# A minibinder against a Cryobacterium beta-propeller

The target was a YNCE-like beta-propeller domain-containing protein from Cryobacterium, and the sequence used may be just one domain of it.

Target sequence: MVARTIWVANEDGDSLTAIDASTNTVATTHTGVDSPHNVRATQGAQSIWAASGKTSITVEIDSQTNAANGESATGAMPAHVIVTPDETRPYTTNNADHTVSAVDIATMTTIATIPVGDGPHGLRPSPDGKTIYVANNNGTTLGVIDTATNTQIDEIEVGKLPAQLAFSPDGDFV

The site centred on the target strand running from Thr5 to Asn10. It included a hydrophobic patch of Ile6, Val8 and Ile19, and a more polar surface around His37, Asn38 and Arg40.

Starting binder, 69 residues: RLPFDLERIIARIRQNVKDAGDDSPIEPGLRYDLFAEARRTNGLIVSDIDLYDRERGRELSIVVLEPDN

This is the structural model for those sequences.
């Protein structure tokens, strides 16, 4: 039986923690994840991914064992991380480099560094996993990445964006 | 669309977040922007949650994994 577990990105605390909600105690602490800005579950929740801002890596954690599975290099200051719905491809927004990293989970290696707009922060996959939308917070654009080619195929002028992106259950931006 | 009481979760994790050395934006009475997505998968209810404290320019990112009972 899986107890309620709360994963917290302790950005100023330079750690990622798992809290057992039934006892309100820390079950696991990962201190090698420095200045984590964002933590996110894969679609099936078998893994938790975190962006480690100060060490320029993204880290995969097994949600059943709470153990770190591995890491892959990113660009500078990864802000957010998401994984495609088929659970094969993490993407990170490298805020300071103005790029997005694509990681291949099977090899745990970064397979592409994708130029995007200025100051990318939030990102979300489309429900079918064919597209990644990137919010360029220092600019006014939404980047569009084709996951088959790992290239930005469009950059849409949208004006001021929220700090984060969200989809409704139907796949619409909010 | 969260399957739980977010305020209770914030209250429960508040002490642990401070013990980890993070001066989180989850102070009592603070207004924050909530971005959350929940789904059912593999016998779990999974919630990806980001809290943004506009006054401090800070973000708190959490994931809640809950048995789907």
């Amino acid at each position: 039986m899986v107890a309620r577990t709360i994963w917290v990105a302790n950005e100023d605390g330079d750690s990622l923690t798992a809290i057992d909600a039934s006892t309100n105690t820390v079950a696991t602490t990962h201190t090698g994840v420095d200045s984590p800005h964002n933590v996110r579950a894969t679609q099936g929740a078998q893994s938790i991914w975190a962006a480690s801002g100060k060490t320029s890596i993204t880290v995969e954690i097994d949600s059943q064992t709470n153990a770190a599975n591995g890491e892959s290099a990113t660009g500078a200051m990864p802000a957010h991380v998401i994984v495609t719905p088929d659970e094969t491809r993490p993407y990170t927004t490298n805020n300071a480099d103005h790029t997005v990293s694509a990681v291949d989970i099977a090899t745990m290696t970064t397979i592409a560094t994708i130029p995007v707009g200025d100051g990318p922060h939030g990102l979300r996959p489309s429900p079918d996993g064919k597209t990644i939308y990137v919010a360029n917070n220092n600019g006014t654009t939404l980047g569009v990445i084709d996951t088959a080619t790992n290239t930005q195929i469009d950059e849409i002028e949208v004006g001021k964006l929220p700090a984060q992106l969200a989809f409704s259950p139907d796949g619409d931006f909010v | 669309r969260l399957p739980f009481d977010l305020e209770r979760i914030i209250a429960r994790i508040r002490q642990n977040v401070k013990d980890a050395g993070d001066d989180s934006p989850i102070e009592p009475g603070l207004r924050y922007d909530l971005f959350a997505e929940a789904r059912r998968t593999n016998g779990l209810i999974v919630s990806d949650i980001d809290l943004y404290d506009r006054e401090r320019g800070r973000e708190l990112s959490i994931v809640v994994l809950e048995p789907d009972n």

The binder's third strand paired with that target strand through the backbones of its Ser61, Val63 and Leu65. Its first helix covered the hydrophobic patch, while its Glu37 and Asp48 formed salt bridges with target Arg40.

None of these binders was made or tested, so all structures and outcomes are computed predictions. Each mutant was built on the working design, the best up to that point, and compared with it.

## R1K/R12E/E66P

The R1K/R12E/E66P mutant was predicted to lose much of its affinity. It could not be placed reliably, leaving only the old contacts to interpret. Binder Arg12 had hydrogen-bonded to the backbone of target Ala21, and binder Glu66 had paired with target Arg4. Proline would remove that salt bridge and might distort the strand, but no change was isolated.

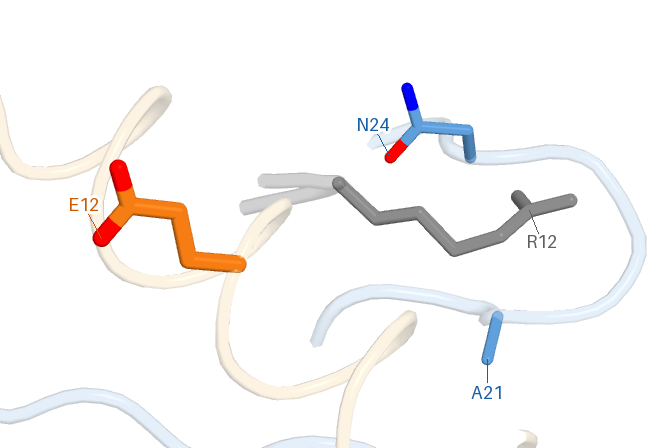
R12E, laid onto the earlier pose near target Ala21 and Asn24, with the old side chain gray, the new one orange and target residues blue. Only one of the repeated predictions is pictured each time, with dashes for its possible hydrogen bonds; a bond that most other predictions lack is treated as absent in the text.

## I9V/R12Q/N16V

With I9V/R12Q/N16V, predicted binding appeared enhanced, and this became the working design. Binder Val9 still touched target Ile6, and binder Gln12 kept the hydrogen bond to target Ala21. Binder position 16 gave up its hydrogen bond to target Asn24 but now packed against target Ile19, Asn24, Thr25 and Val26. A compact hydrophobic group plausibly suited that surface, although the credit belongs to the set.

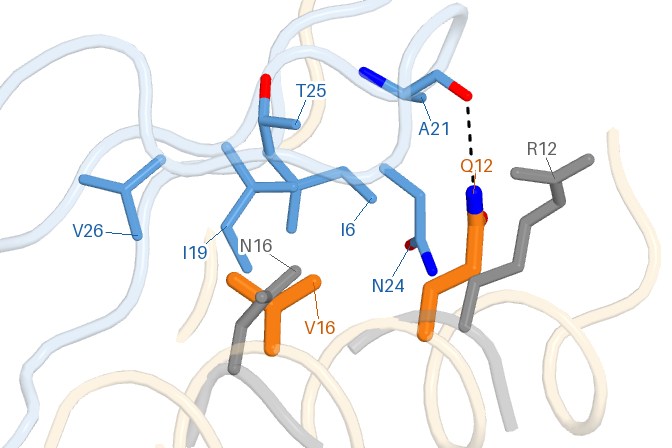
N16V and R12Q beside target Ile19, Ala21, Asn24, Thr25 and Val26.

## Q12R/D23P

Under Q12R/D23P, computed affinity hardly moved, and neither change was kept. Binder Arg12 hydrogen-bonded to target Asn24 but brought its positive charge near target Arg4. Binder Pro23 rested against target Asp12, while binder Val16 lost touch with target Val26. These gains and costs may have cancelled.

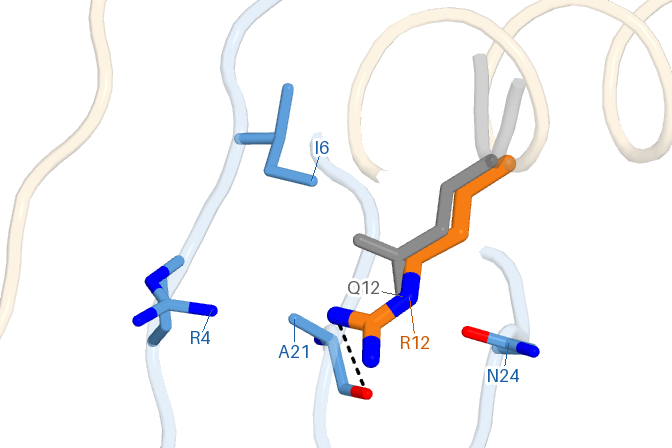
Q12R with target Arg4, Ile6, Ala21 and Asn24.

## R39E/I62L/L65W

For R39E/I62L/L65W, binding was expected to be far weaker than the working design's. Binder Glu39 still bonded to target Gln43 but lost arginine's hydrogen bonds to the backbone of that loop. Binder Leu62 reached target Val8, and binder Trp65 left target Met1 for Thr5, Ala45, Ile48 and Ser63. The extra packing apparently could not offset the lost bonds, or itself meant crowding.

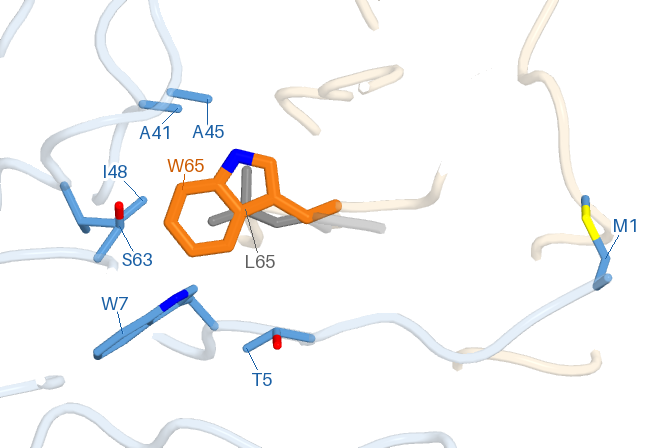
L65W among target Met1, Thr5, Ala45, Ile48 and Ser63.

## E66R

E66R was predicted to reduce affinity relative to the working design. Binder Glu66 had formed a salt bridge with target Arg4, which the new arginine only grazed, and binder Phe4 and Val64 lost their packing there too. As a lone change, it suggested that an opposite charge helped hold this end of the strand in place.

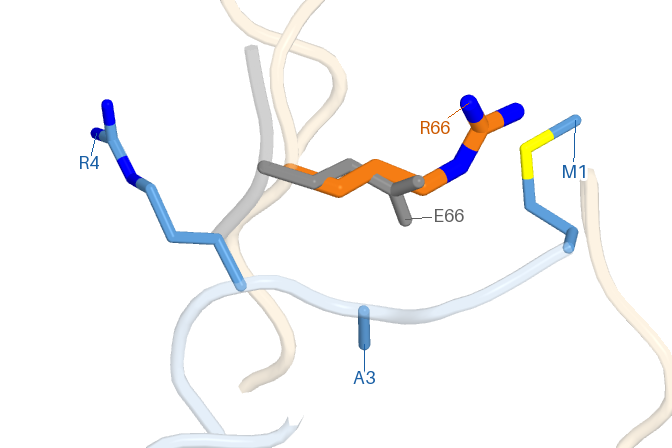
E66R near target Met1, Ala3 and Arg4.

## V16M

The V16M mutant lost a great deal of modelled affinity. On the binder helix, methionine still touched target Ile19 and Asn24, but exchanged Thr25 and Val26 for Ala21. Both side chains are hydrophobic, so shape probably mattered, with short, branched valine fitting better than a long, flexible chain.

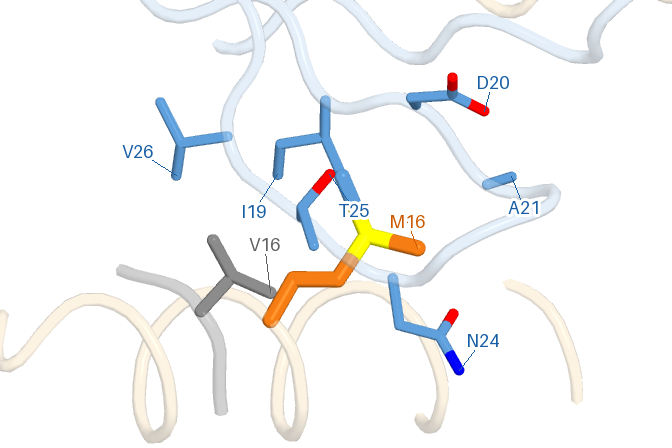
V16M against target Ile19, Ala21, Asn24, Thr25 and Val26.

## D33M/V63Y/L65H

In the presence of D33M/V63Y/L65H, computed binding appeared greatly diminished. The strand pairing survived, but binder Tyr63 shifted from target Val39 and Arg40 to Trp7, Ala41 and Ile48, and binder Asp48 lost its bond to target Ala41. Binder His65 left target Met1 for Thr5 and Ser63, while binder position 33 stayed out of contact. The rings may have been too bulky here.

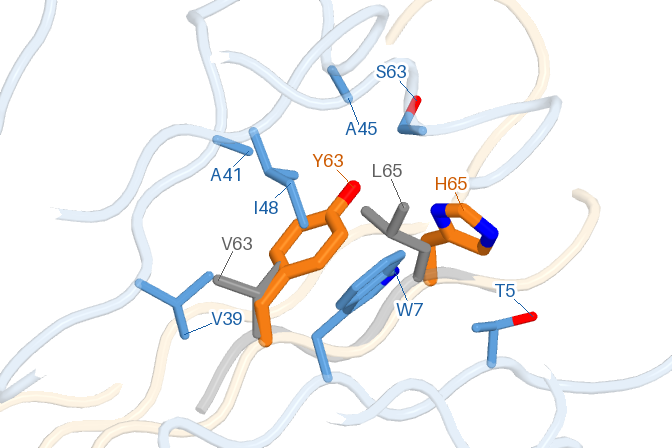
V63Y and L65H with target Thr5, Trp7, Val39, Ala41, Ile48 and Ser63.

## S24N

Under S24N, predicted affinity moved upward, and the change was carried forward. Neither side chain at this binder loop position made lasting contact with the target, but neighbouring binder Asp23 gained a backbone hydrogen bond to target Asn10. The benefit was probably indirect, perhaps because asparagine favored a suitable loop shape.

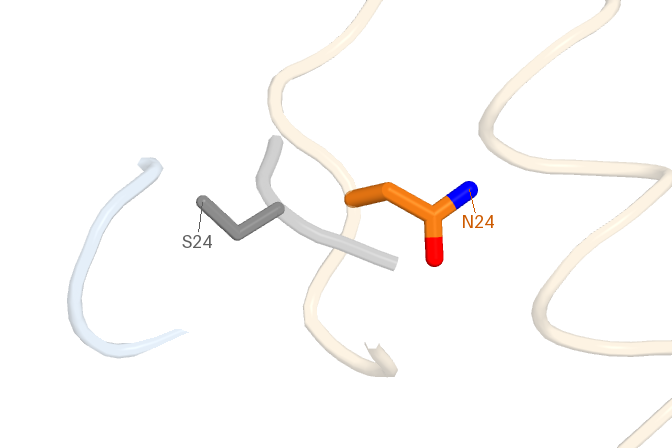
S24N, with the old binder laid onto the new pose and no target residue near enough to draw.

## V16L/R39Y/L44D

For V16L/R39Y/L44D, expected binding was much weaker than the working design's. No dependable bound arrangement emerged. The changes enlarged the binder's Val16, removed the arginine that bonded to target Thr42 and Gln43, and put a charge where leucine had touched target Met1. Any of these could have contributed.

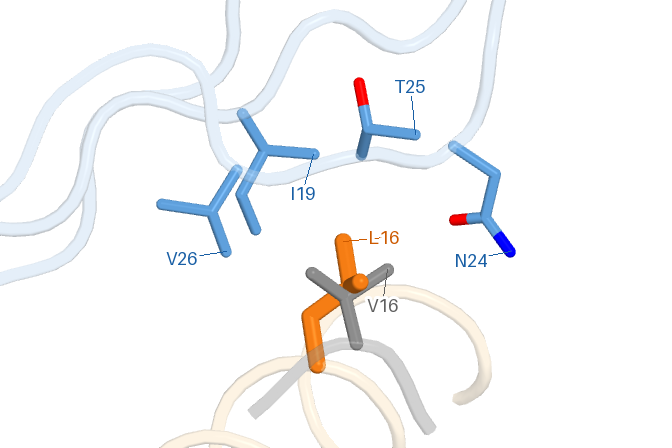
V16L with target Ile19, Asn24, Thr25 and Val26.

## N42G/E59K/S61N

N42G/E59K/S61N was predicted to lower affinity for the target. Binder Gly42 lost the hydrogen bond to target Gly44. Binder Glu59 had bonded to target His37, His80 and His121, whereas lysine held only His37, suggesting that a carboxylate suited this cluster better. Binder Asn61 kept the strand pairing but lost serine's bond to target Asn38.

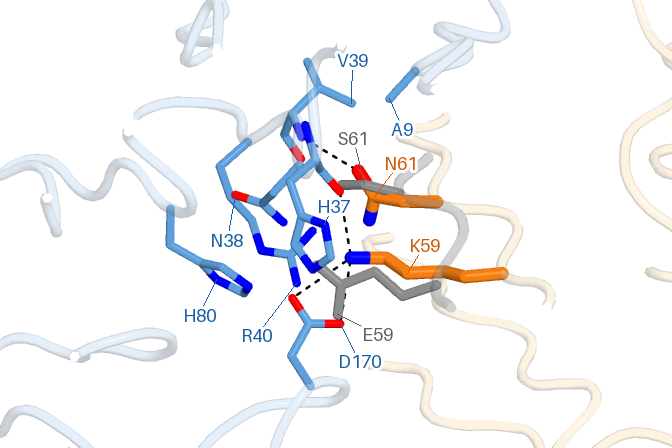
S61N and E59K near target Ala9, His37, Asn38, Val39 and His80.

## F4Y/L65F

The F4Y/L65F mutant suffered a large loss of predicted affinity. Binder Tyr4 came away from target Arg4, while binder Phe65 spread across target residues including Trp7, Ala41 and Ile48. Elsewhere, the binder lost its hydrogen bond to target Asn10 and the salt bridge from its Asp48 to target Arg40. Accommodating the ring may have disturbed the wider fit.

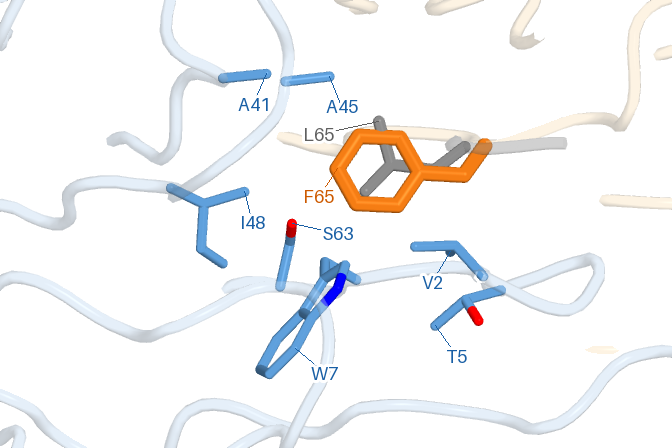
L65F among target Val2, Thr5, Trp7, Ala41, Ala45, Ile48 and Ser63.

## D23K/T41V

With D23K/T41V, modelled binding appeared stronger, and both changes joined the working design. Binder Lys23 kept the backbone bond to target Asn10 and lay against target Asp12. Replacing an acid with a base plausibly suited this acidic spot, though no salt bridge appeared. Binder Val41 touched target Gly44 as threonine had, and the gain came despite binder Asp48 losing its salt bridge to target Arg40.

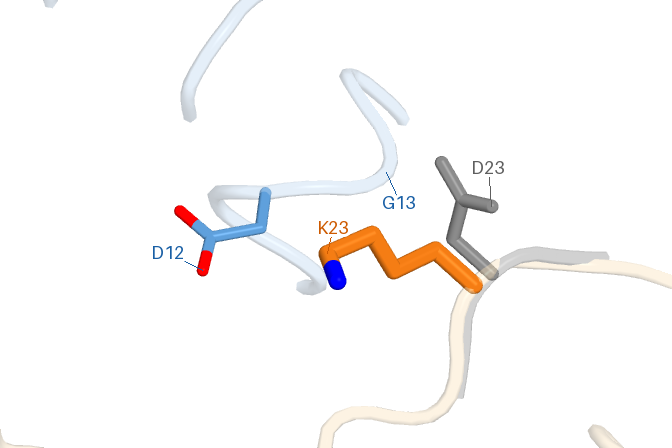
D23K beside target Asp12 and Gly13.

## K23E/P25F/I62A

Under K23E/P25F/I62A, computed affinity fell sharply. Binder Glu23 let go of target Asn10 and Asp12, and binder Phe25 lost proline's packing against target Val8 and Asn10. Binder Ala62 now touched target Val8, and the helix contacts shifted. Charge repulsion and the loss of proline's rigidity may together have released the loop.

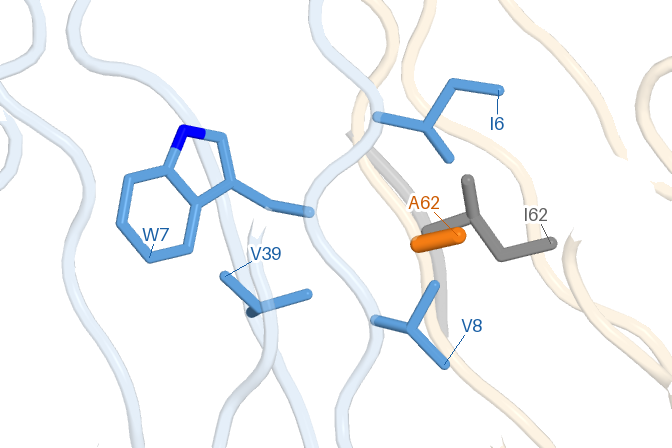
I62A with target Ile6, Trp7, Val8 and Val39.

## R58P/S61D

For R58P/S61D, binding was expected to fall far below the working design's. Binder Pro58 gave up arginine's salt bridges to target Glu11 and Asp12. Binder Asp61 still bonded to target Ala9 and Asn38, but no longer to the Val39 backbone. Lost charge pairing and a proline within the strand were both plausible causes, inseparable here from the serine change.

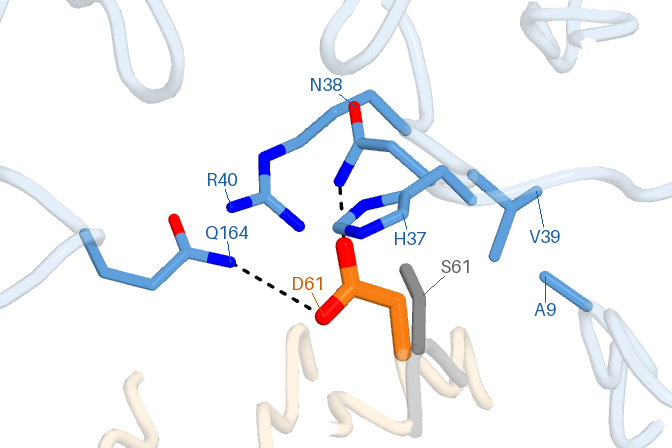
S61D near target Ala9, Asn38, Val39 and Arg40.

## V17M/R39W/L65I

V17M/R39W/L65I was predicted to reduce affinity severely. Binder Met17 only brushed the target, yet nearby binder Gln12 and Val16 lost hold of target Asn24, suggesting a displaced helix. Binder Trp39 lost the backbone bond to target Thr42, and binder Ile65 kept contact with target Ile48 but not Met1.

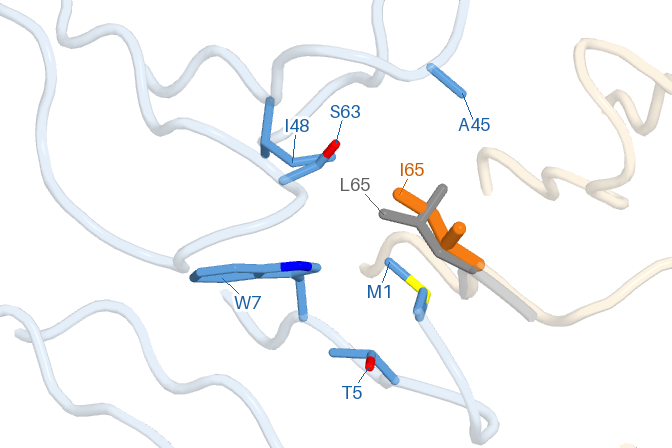
L65I with target Met1, Thr5 and Ile48.

## I13M/E59H/V63Y

The I13M/E59H/V63Y mutant lost much of its computed affinity. Binder Met13 covered the same patch as isoleucine, while binder His59 bonded to target His37 and His121 but not His80. Binder Tyr63 again abandoned target Val39 and Arg40. That repetition cast suspicion on tyrosine, although it was never tried alone.

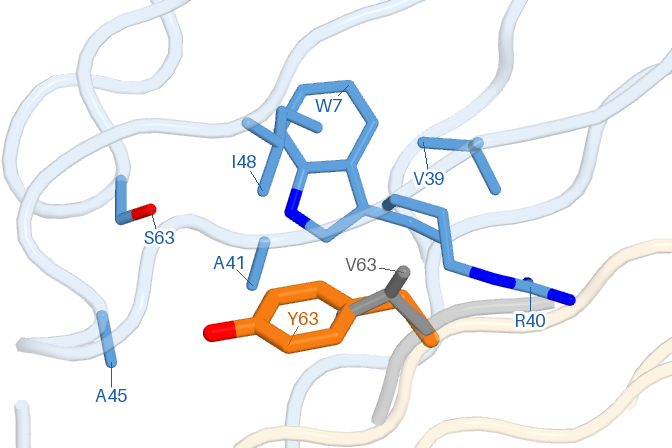
V63Y among target Trp7, Val39, Arg40, Ala41 and Ile48.

## P25D

With P25D, predicted binding appeared diminished. Binder Pro25 had rested on target Val8 and Asn10. Aspartate instead bonded to the backbone of target Glu11 and Asp12, bringing like charges together, and binder Lys23 lost its bond to target Asn10. The new bonds apparently did not repay the repulsion and lost packing.

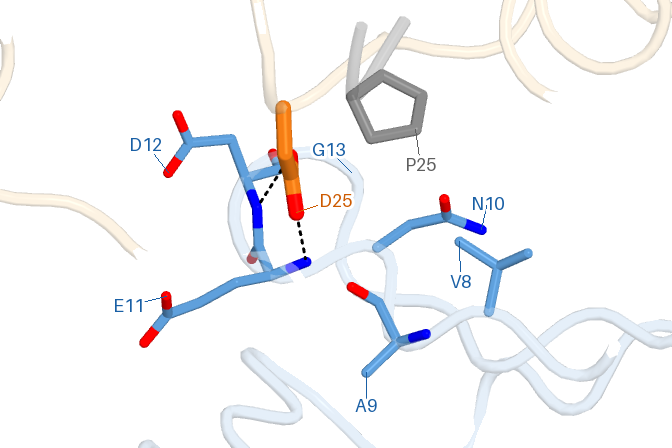
P25D near target Val8, Asn10, Glu11 and Asp12.

## The design carrying I9V/R12Q/N16V/D23K/S24N/T41V

The best design overall carried I9V/R12Q/N16V/D23K/S24N/T41V. It was predicted to bind far better than the starting binder, with a confidently modelled interface.

Final sequence: RLPFDLERVIAQIRQVVKDAGDKNPIEPGLRYDLFAEARRVNGLIVSDIDLYDRERGRELSIVVLEPDN

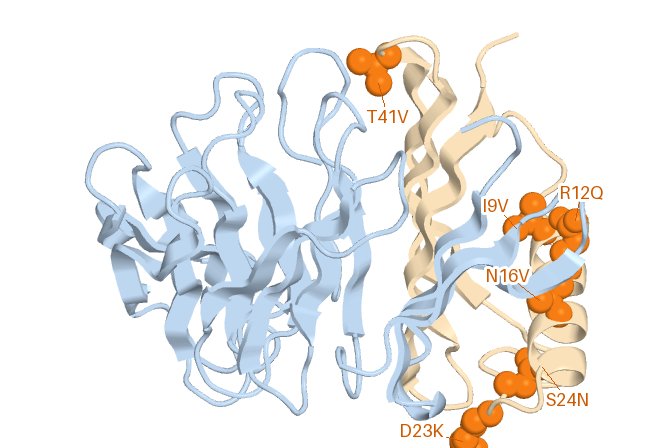
The whole final complex, with the target pale blue, the binder pale orange and side chains that differ from the start as orange spheres.

## What this target wants from a binder

The predictions favored a binder strand paired with target Ala9, Trp7 and Thr5, carrying modest side chains at Ser61, Val63 and Leu65. On the binder helix, they favored hydrophobic Val9 and Ile13 over target Ile6, a hydrogen-bond donor at position 12, and compact valine at 16. The binder loop did best with Lys23, Asn24 and Pro25, its backbone bonded to target Asn10.

Around this core, the favored designs matched the target's polar groups. Binder Glu66 met target Arg4, binder Arg58 met target Glu11 and Asp12, binder Glu59 met the histidine cluster, and binder Arg39 held the backbone of target Thr42 and Gln43. Binder Glu37 bridged target Arg40 and Arg124, but was never varied.

The clearest things to avoid in the binder, each tried alone, were arginine at 66, methionine at 16 and aspartate at 25. Combined changes also argued, less directly, against rings at 63 or 65 and new prolines in the pairing strand. Larger side chains often touched more of the target while predicted binding fell, so added packing was no substitute for preserving the surrounding fit.